The binder covered a largely helical surface on a DUF2059 domain-containing protein from Moraxella macacae, where nonpolar and aromatic side chains lay among polar and charged ones. It was an 87-residue minibinder with three helices, of which the first and third made most of the contacts.

Target sequence: MVSINSHAITTNISQEKLNAAKQLIAIDGSTQSIQEANKVVIQQMKQSLPYAPKEFFNKLQQRLNQVDYTSQLANIYAETLTTEELQKLTELYSSPVGKSIAGKTSDLTKKLAQQQVKITEDIIQKTAQEFGQ

Starting binder sequence: SNRARAFIKGQRYKKAAALILFFAADGDDEDSRELRRIFSEIVRLIEELSRAIRDPDGDDEEIERLMAEIERLNREASPVLRRIARQ

The predicted pose of the binder on its target:
Amino acid sequence: MVSINSHAITTNISQEKLNAAKQLIAIDGSTQSIQEANKVVIQQMKQSLPYAPKEFFNKLQQRLNQVDYTSQLANIYAETLTTEELQKLTELYSSPVGKSIAGKTSDLTKKLAQQQVKITEDIIQKTAQEFGQ
Amino acid sequence: SNRARAFIKGQRYKKAAALILFFAADGDDEDSRELRRIFSEIVRLIEELSRAIRDPDGDDEEIERLMAEIERLNREASPVLRRIARQ
Repeated sequence: MVSINSHAITTNISQEKLNAAKQLIAIDGSTQSIQEANKVVIQQMKQSLPYAPKEFFNKLQQRLNQVDYTSQLANIYAETLTTEELQKLTELYSSPVGKSIAGKTSDLTKKLAQQQVKITEDIIQKTAQEFGQ
Repeated sequence: SNRARAFIKGQRYKKAAALILFFAADGDDEDSRELRRIFSEIVRLIEELSRAIRDPDGDDEEIERLMAEIERLNREASPVLRRIARQ
């Protein structure tokens, strides 16, 4: 029963924090990283569903491209970080080093996702060999 | 061996079912509900398959029956996926 206090405080602070979060999200590489991870997921679906029509995966990609990740991430950022932390991160990502980090984050996300796929496949093959005896 | 092939196929079916259930999780249309029904049953059958594979006294005919049922359900999903692709 804190809705009156939550409504008044959250409306003002929430909008200010949401704007700060959106500013950070625009430059920190997070949306690009999600998009790269989505591409790895779709490749896994194609390999796991060889009978599914190509048009299904095109439709899935279209749906993922239409998601407003900035708005969804902004809620998470605002719930997790303080306004000061958002401002400090924005200062970092506005610097030349920060821009370099943001540009590399999506590539790193892709490589880590691909490595996890490889590790999982290797484990499956080794486990199957135990049943082949 | 029969168990090795069943294990590999079971892991592929498990991965495919998880991805389809993720895709269909938010849909309230008939096709999304049908996908959830089909692939939830596949997950249940994969759990039974995993137990049958691990049972040293297990019945190879039961493993083959479970594999055949999972494959039938995957084929049943094909027209649903095709309808979704046309939307």

Nothing here was measured: all structures and outcomes were computational predictions. Each variant was made from, and compared with, the best design so far, called the parent. Mutated residues always belong to the binder, and the partners they touched belong to the target.

The first variant, K15P+F23R, changed a lysine hydrogen-bonded to target Q44 and a phenylalanine resting against target F56, L60 and R63. It was predicted to bind worse than the parent. No reliable binding pose emerged, so its contacts were unknown, but proline may have disrupted helix 1, and arginine probably suited the mostly nonpolar patch poorly.

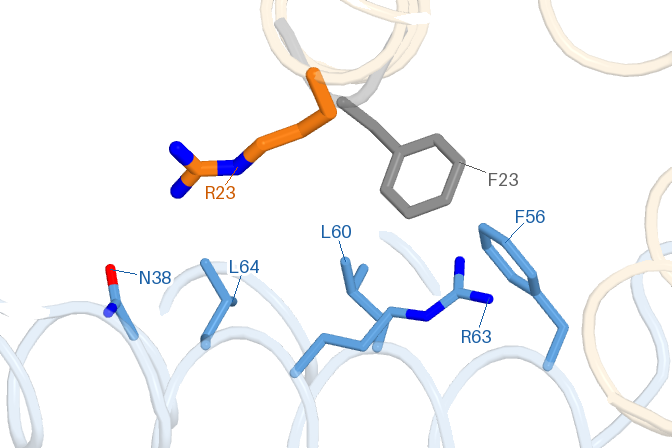
F23R near target F56, L60 and R63, with the old side chain gray, the new one orange and target residues blue. The close-ups each come from a single predicted structure, whose polar contacts are dashed; a bond that most other predictions lack is treated as absent in the text.

F39Y+A85N altered a helix 2 residue with no consistent target contact and a helix 3 alanine against target E55 and F56. The modelled interaction got weaker, and the binder's placement became uncertain. Asparagine may have been too polar beside the target's aromatic ring.

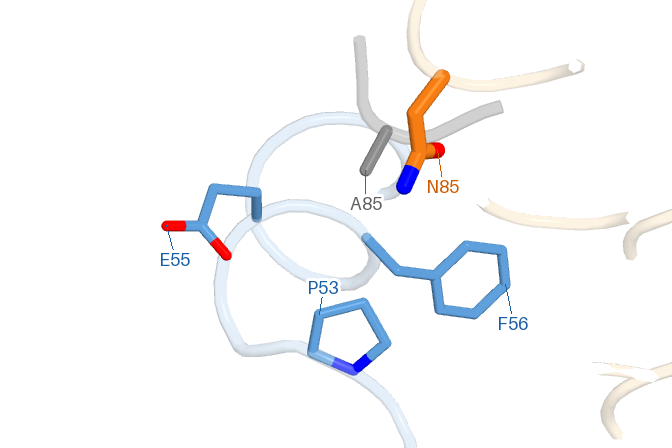
A85N, overlaid on the parent's pose, near target P53, E55 and F56.

A85V+Q87R replaced the same alanine and the terminal glutamine, which had a backbone hydrogen bond with target K59. This pair underperformed in silico and gave no dependable pose. Branched valine, less suited to helices than alanine, may have fitted badly.

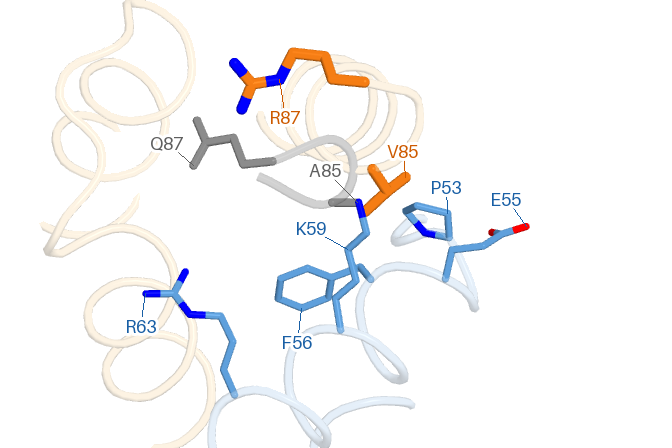
A85V and Q87R beside target E55, F56 and K59.

In A4L+L19V+F23R+L81E, binder A4 had touched target A128, L19 had met M45, F23 the patch around L60, and L81 had covered A52, P53 and F56. The combination was predicted to be strongly deleterious. The binder could not be placed reliably, plausibly because two hydrophobic contact residues had become charged.

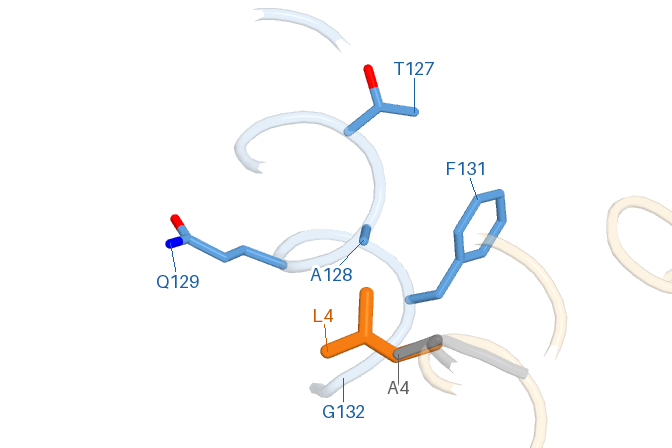
A4L, overlaid on the parent's pose, near target A128 and F131.

F7H+A16Y+L19P+I20V reworked helix 1, where F7 had lain against target I124, T127, A128 and F131, and the other three had together covered target M45, S48, L49 and F56. Predicted binding was far worse, with no trustworthy pose. A mid-helix proline was a likely culprit, though its effect was not isolated.

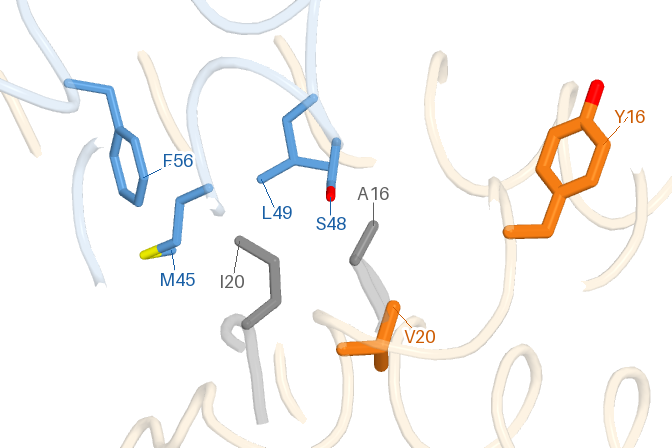
A16Y and I20V, overlaid on the parent's pose, near target M45, S48, L49 and F56.

R3A+K15Y+I53E+A85G changed two residues touching target F131 (binder R3 and I53), the lysine bonded to target Q44 and the alanine beside target F56. It was predicted to impair binding. The complex was poorly defined; less nonpolar cover for F131 and a helix-loosening glycine could both have contributed.

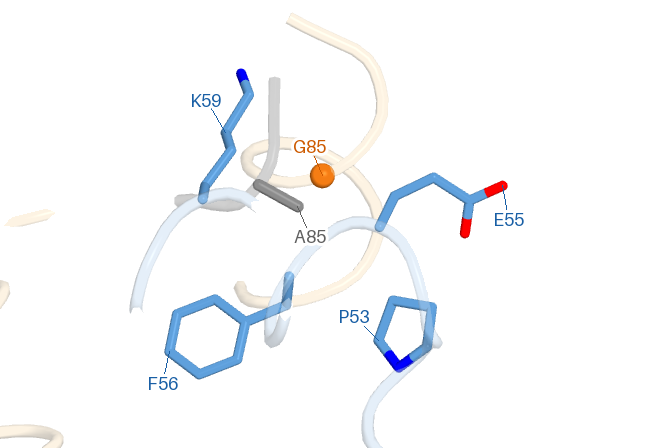
A85G near target P53, E55 and F56.

Q11L+F23A replaced the glutamine against target I124 and the ring against target F56, L60 and R63. The modelled interaction became much weaker. No clear pose remained, perhaps because alanine could not fill the space left by the ring.

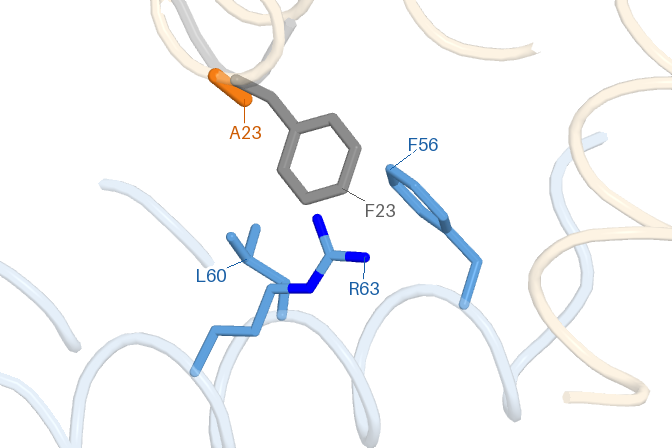
F23A, overlaid on the parent's pose, near target F56, L60 and R63.

I8N+A85R exchanged an isoleucine touching target A128 and the alanine touching target E55 and F56. It underperformed badly in silico, leaving the interface unresolved. Any attraction between arginine and E55 apparently failed to offset making two nonpolar contacts polar.

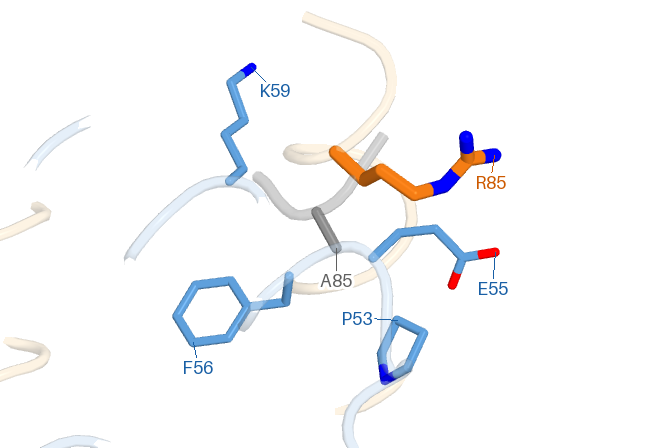
A85R beside target E55, F56 and K59.

A4W+K15L+I53Y+L81W altered the residues facing target A128, Q44, F131 and the A52, P53 and F56 cluster, respectively. It was predicted to bind far worse. Its placement was unreliable, and three bulky new rings may have crowded the interface.

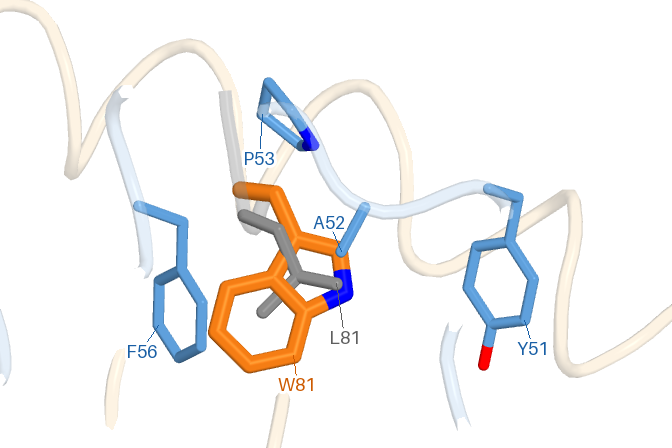
L81W, overlaid on the parent's pose, near target A52, P53 and F56.

With A16M+L19S, an alanine against target S48 and L49 grew, while the leucine against target M45 shrank. The pair was predicted to impair binding severely, and no credible pose resulted. Methionine may have lacked room, and serine was probably too short to cover M45.

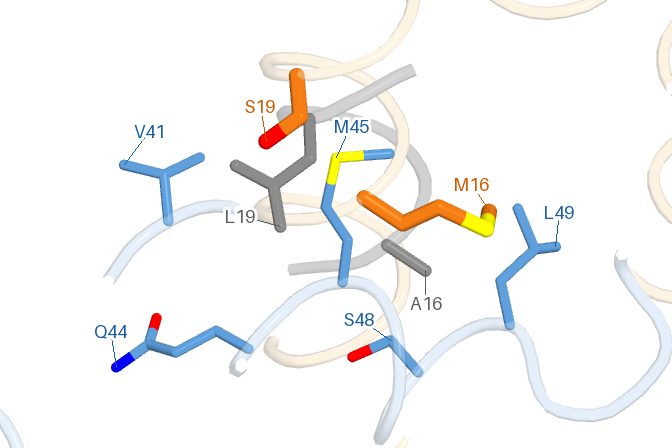
A16M and L19S near target M45, S48 and L49.

F7Y+I8M+I53E+I84R changed three residues along the target helix bearing A128 and F131, plus binder I84, which touched target F56. The modelled interaction weakened sharply and its geometry became uncertain. Replacing two contacting isoleucines with charged residues offered a plausible explanation.

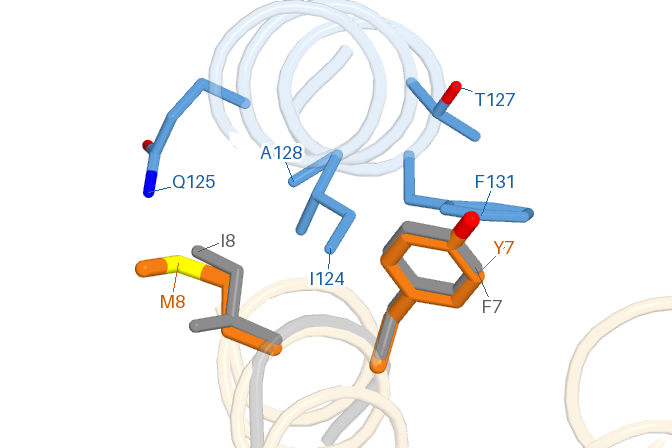
F7Y and I8M, overlaid on the parent's pose, near target I124, A128 and F131.

A16L+F23I+N74F+Q87E affected contacts with target S48 and L49, the L60 patch, Y51 and K59, in that order. It was predicted to be deleterious and yielded no settled pose. Positions 16 and 23 stayed nonpolar, so size and shape may have mattered too.

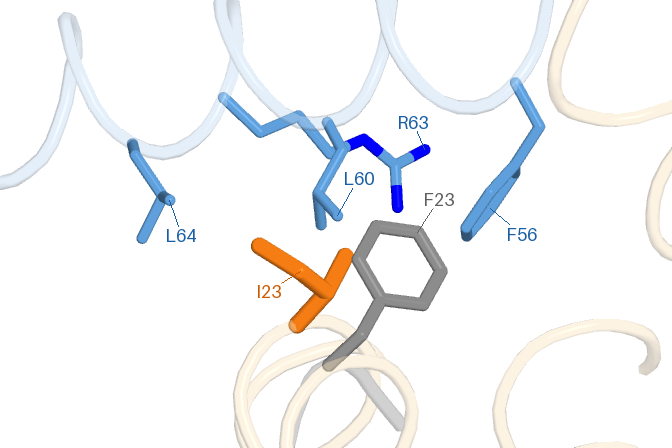
F23I near target F56, L60, R63 and L64.

A4S+G27D changed the alanine on target A128 and a loop glycine with no consistent partner. This variant outperformed the starting design in silico and became the parent. Binder S4 kept the A128 contact and hydrogen-bonded to that residue's backbone, while D27 formed a salt bridge with target R63. Elsewhere, binder E71 gained a hydrogen bond to target Y51. Adding polar links while sparing the hydrophobic contacts probably helped, although neither mutation was tested alone.

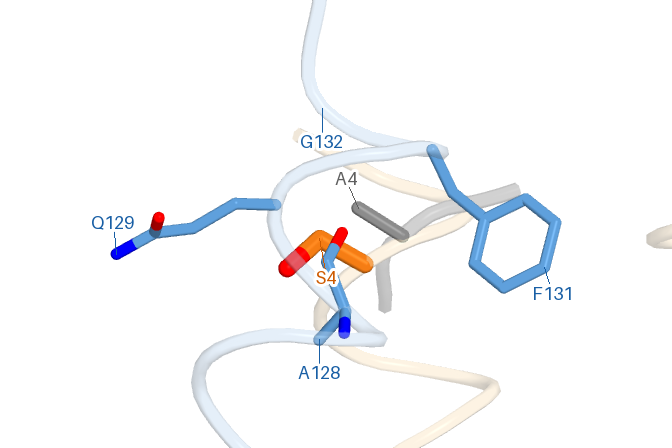
A4S beside target A128, Q129, F131 and G132.

F23E+E71W replaced the ring on the target's L60 patch and the glutamate bonded to target Y51. Binding was predicted to be far worse than for the new parent. The pose was indeterminate; a carboxylate probably suited the patch poorly despite nearby target R63, and the Y51 bond may have been lost.

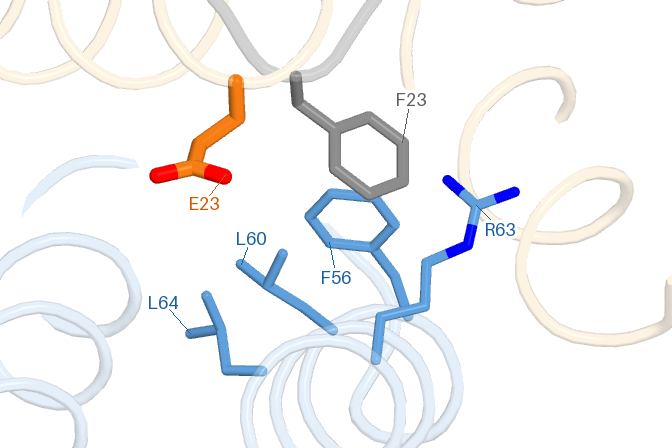
F23E near target F56, L60, R63 and L64.

F23R+R75E changed that ring again, along with an arginine lying against target Y51. The modelled interaction was much weaker, with no reliable arrangement. As with the earlier F23R variants, a charge on the hydrophobic patch was suspect, though the charge reversal at position 75 could also have mattered.

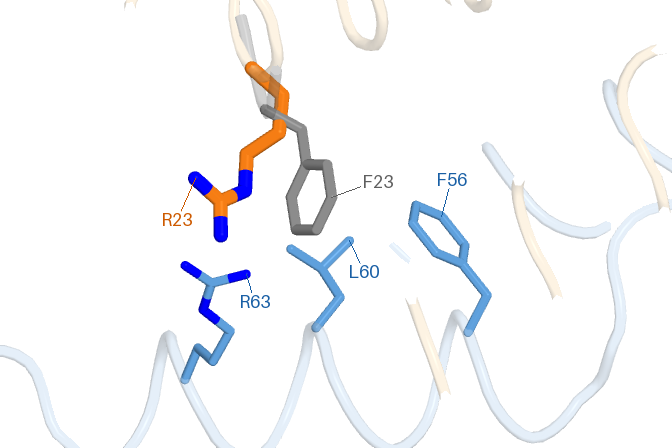
F23R beside target F56, L60 and R63.

In L19R+R54K+N74H+S78A, binder L19 had touched target V41 and M45, R54 had lacked a regular partner, and N74 and S78 had met target Y51, the serine bonding to its backbone. The set was predicted to improve binding, and all four mutations were carried forward. R19 retained both nonpolar contacts and added a hydrogen bond to target Q44, suggesting that its long stem stood in for leucine while its tip reached a polar partner. K54 reached target F131, H74 stayed on Y51, and A78 only grazed Y51 and P53. Binder R75 gained a hydrogen bond to Y51, while A16 lost contact with target S48. No single mutation could be credited.

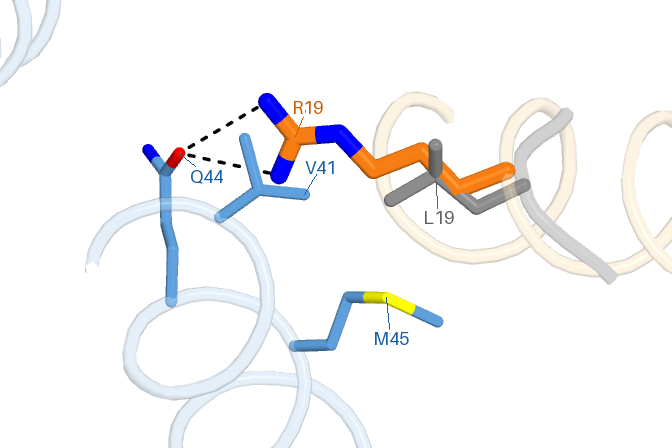
L19R beside target V41, Q44 and M45.

F7Y+A24L added a hydroxyl to the ring against target T127, A128 and F131 and enlarged an alanine with no lasting contact. The pair was predicted to be beneficial, giving the next parent. Y7 kept the same partners, and L24 merely brushed target R63. Binder F23 shifted from target F56 and R63 toward M45 and L64, I84 regained target F56, and R82 lost a salt bridge with target E55. The mutated residues' own contacts explained little, so this repacking may have supplied the gain. F7Y had earlier appeared in a much weaker variant, a reminder that a group's outcome does not judge each member.

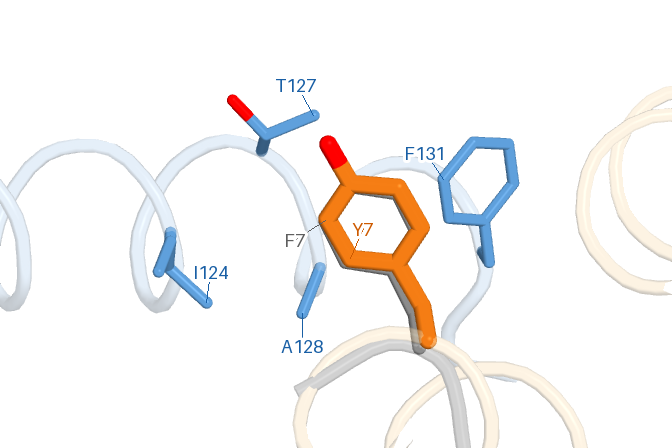
F7Y near target I124, T127, A128 and F131.

F23N+L81I changed the ring now on target M45, L60 and L64 and the leucine on target A52, P53 and F56. It underperformed the parent in silico. N23 kept only L60, and I81 traded P53 for Y51. Binder E71 lost its hydrogen bond to Y51, and R75 no longer lay against that ring. New contacts from binder R12, L35 and F39 to target S48, F56 and L49 apparently could not make up for these losses.

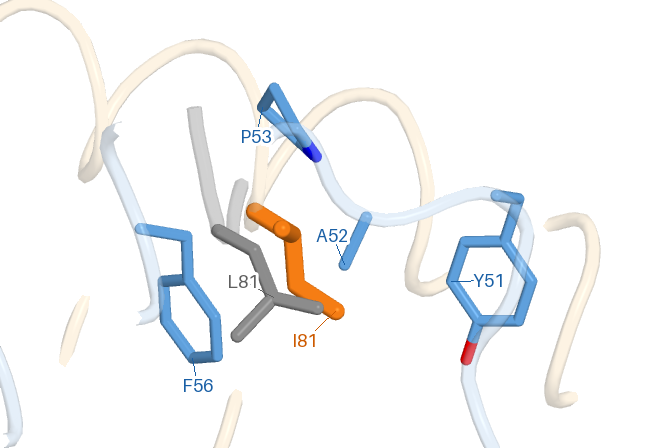
L81I near target Y51, A52, P53 and F56.

A6D+E71D altered an alanine with no stable target contact and shortened the glutamate that touched and hydrogen-bonded to target Y51. The change was predicted to be neutral, and the parent was retained. D6 found no partner, D71 preserved both interactions, and binder H74 picked up target L49 and P50. The shorter acid seemed to do the same job.

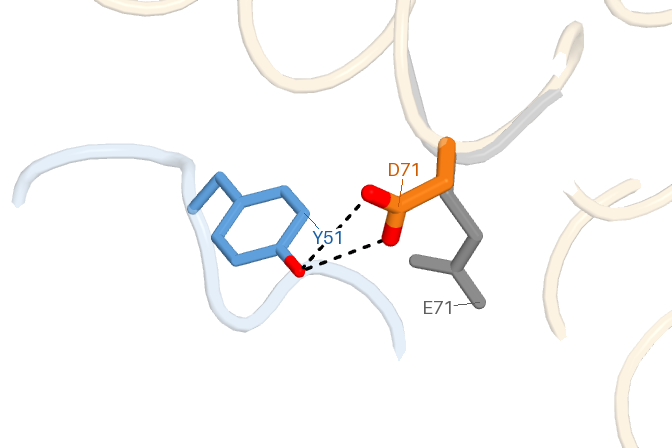
E71D beside target Y51.

The best design overall therefore carried A4S+F7Y+L19R+A24L+G27D+R54K+N74H+S78A. It had a confidently modelled interface and was predicted to bind far better than the starting design.

Final binder sequence: SNRSRAYIKGQRYKKAAARILFFLADDDDEDSRELRRIFSEIVRLIEELSRAIKDPDGDDEEIERLMAEIERLHREAAPVLRRIARQ

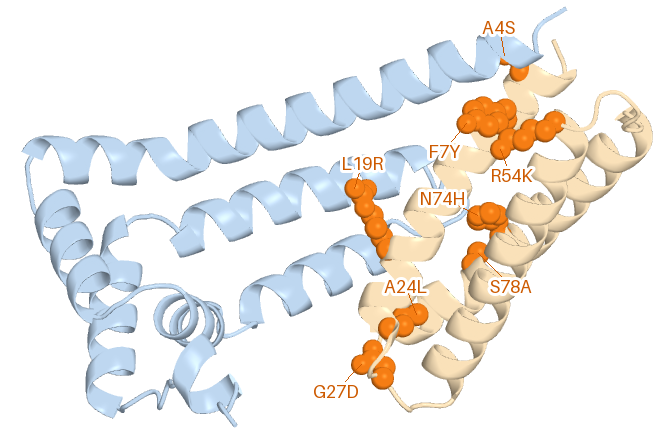
The final complex, with the target pale blue, the binder pale orange and side chains that differ from the start as orange spheres.

Against this target, the predictions favored a hydrophobic center: binder F23 on target M45, L60 and L64, a small A16 and an aliphatic I20 on target L49, and L81, I84 and a small A85 around target F56. They also favored an aromatic ring at binder position 7, with nonpolar I8 and I53, along the target helix from I124 to F131. Around these, the preferred designs had polar links: a small hydroxyl at position 4 for the backbone of target A128, arginine at 19 for Q44, aspartate at 27 for R63, and an acid at 71 with arginine at 75 for Y51.

The predictions disfavored charges at binder positions 23, 53, 81 and 84, prolines in helix 1, and bulky residues at 4 and 16. Every variant that replaced F23 or A85 underperformed in silico. Those mutations always came with others, but the pattern favored keeping both residues and adding polar contacts around the hydrophobic center.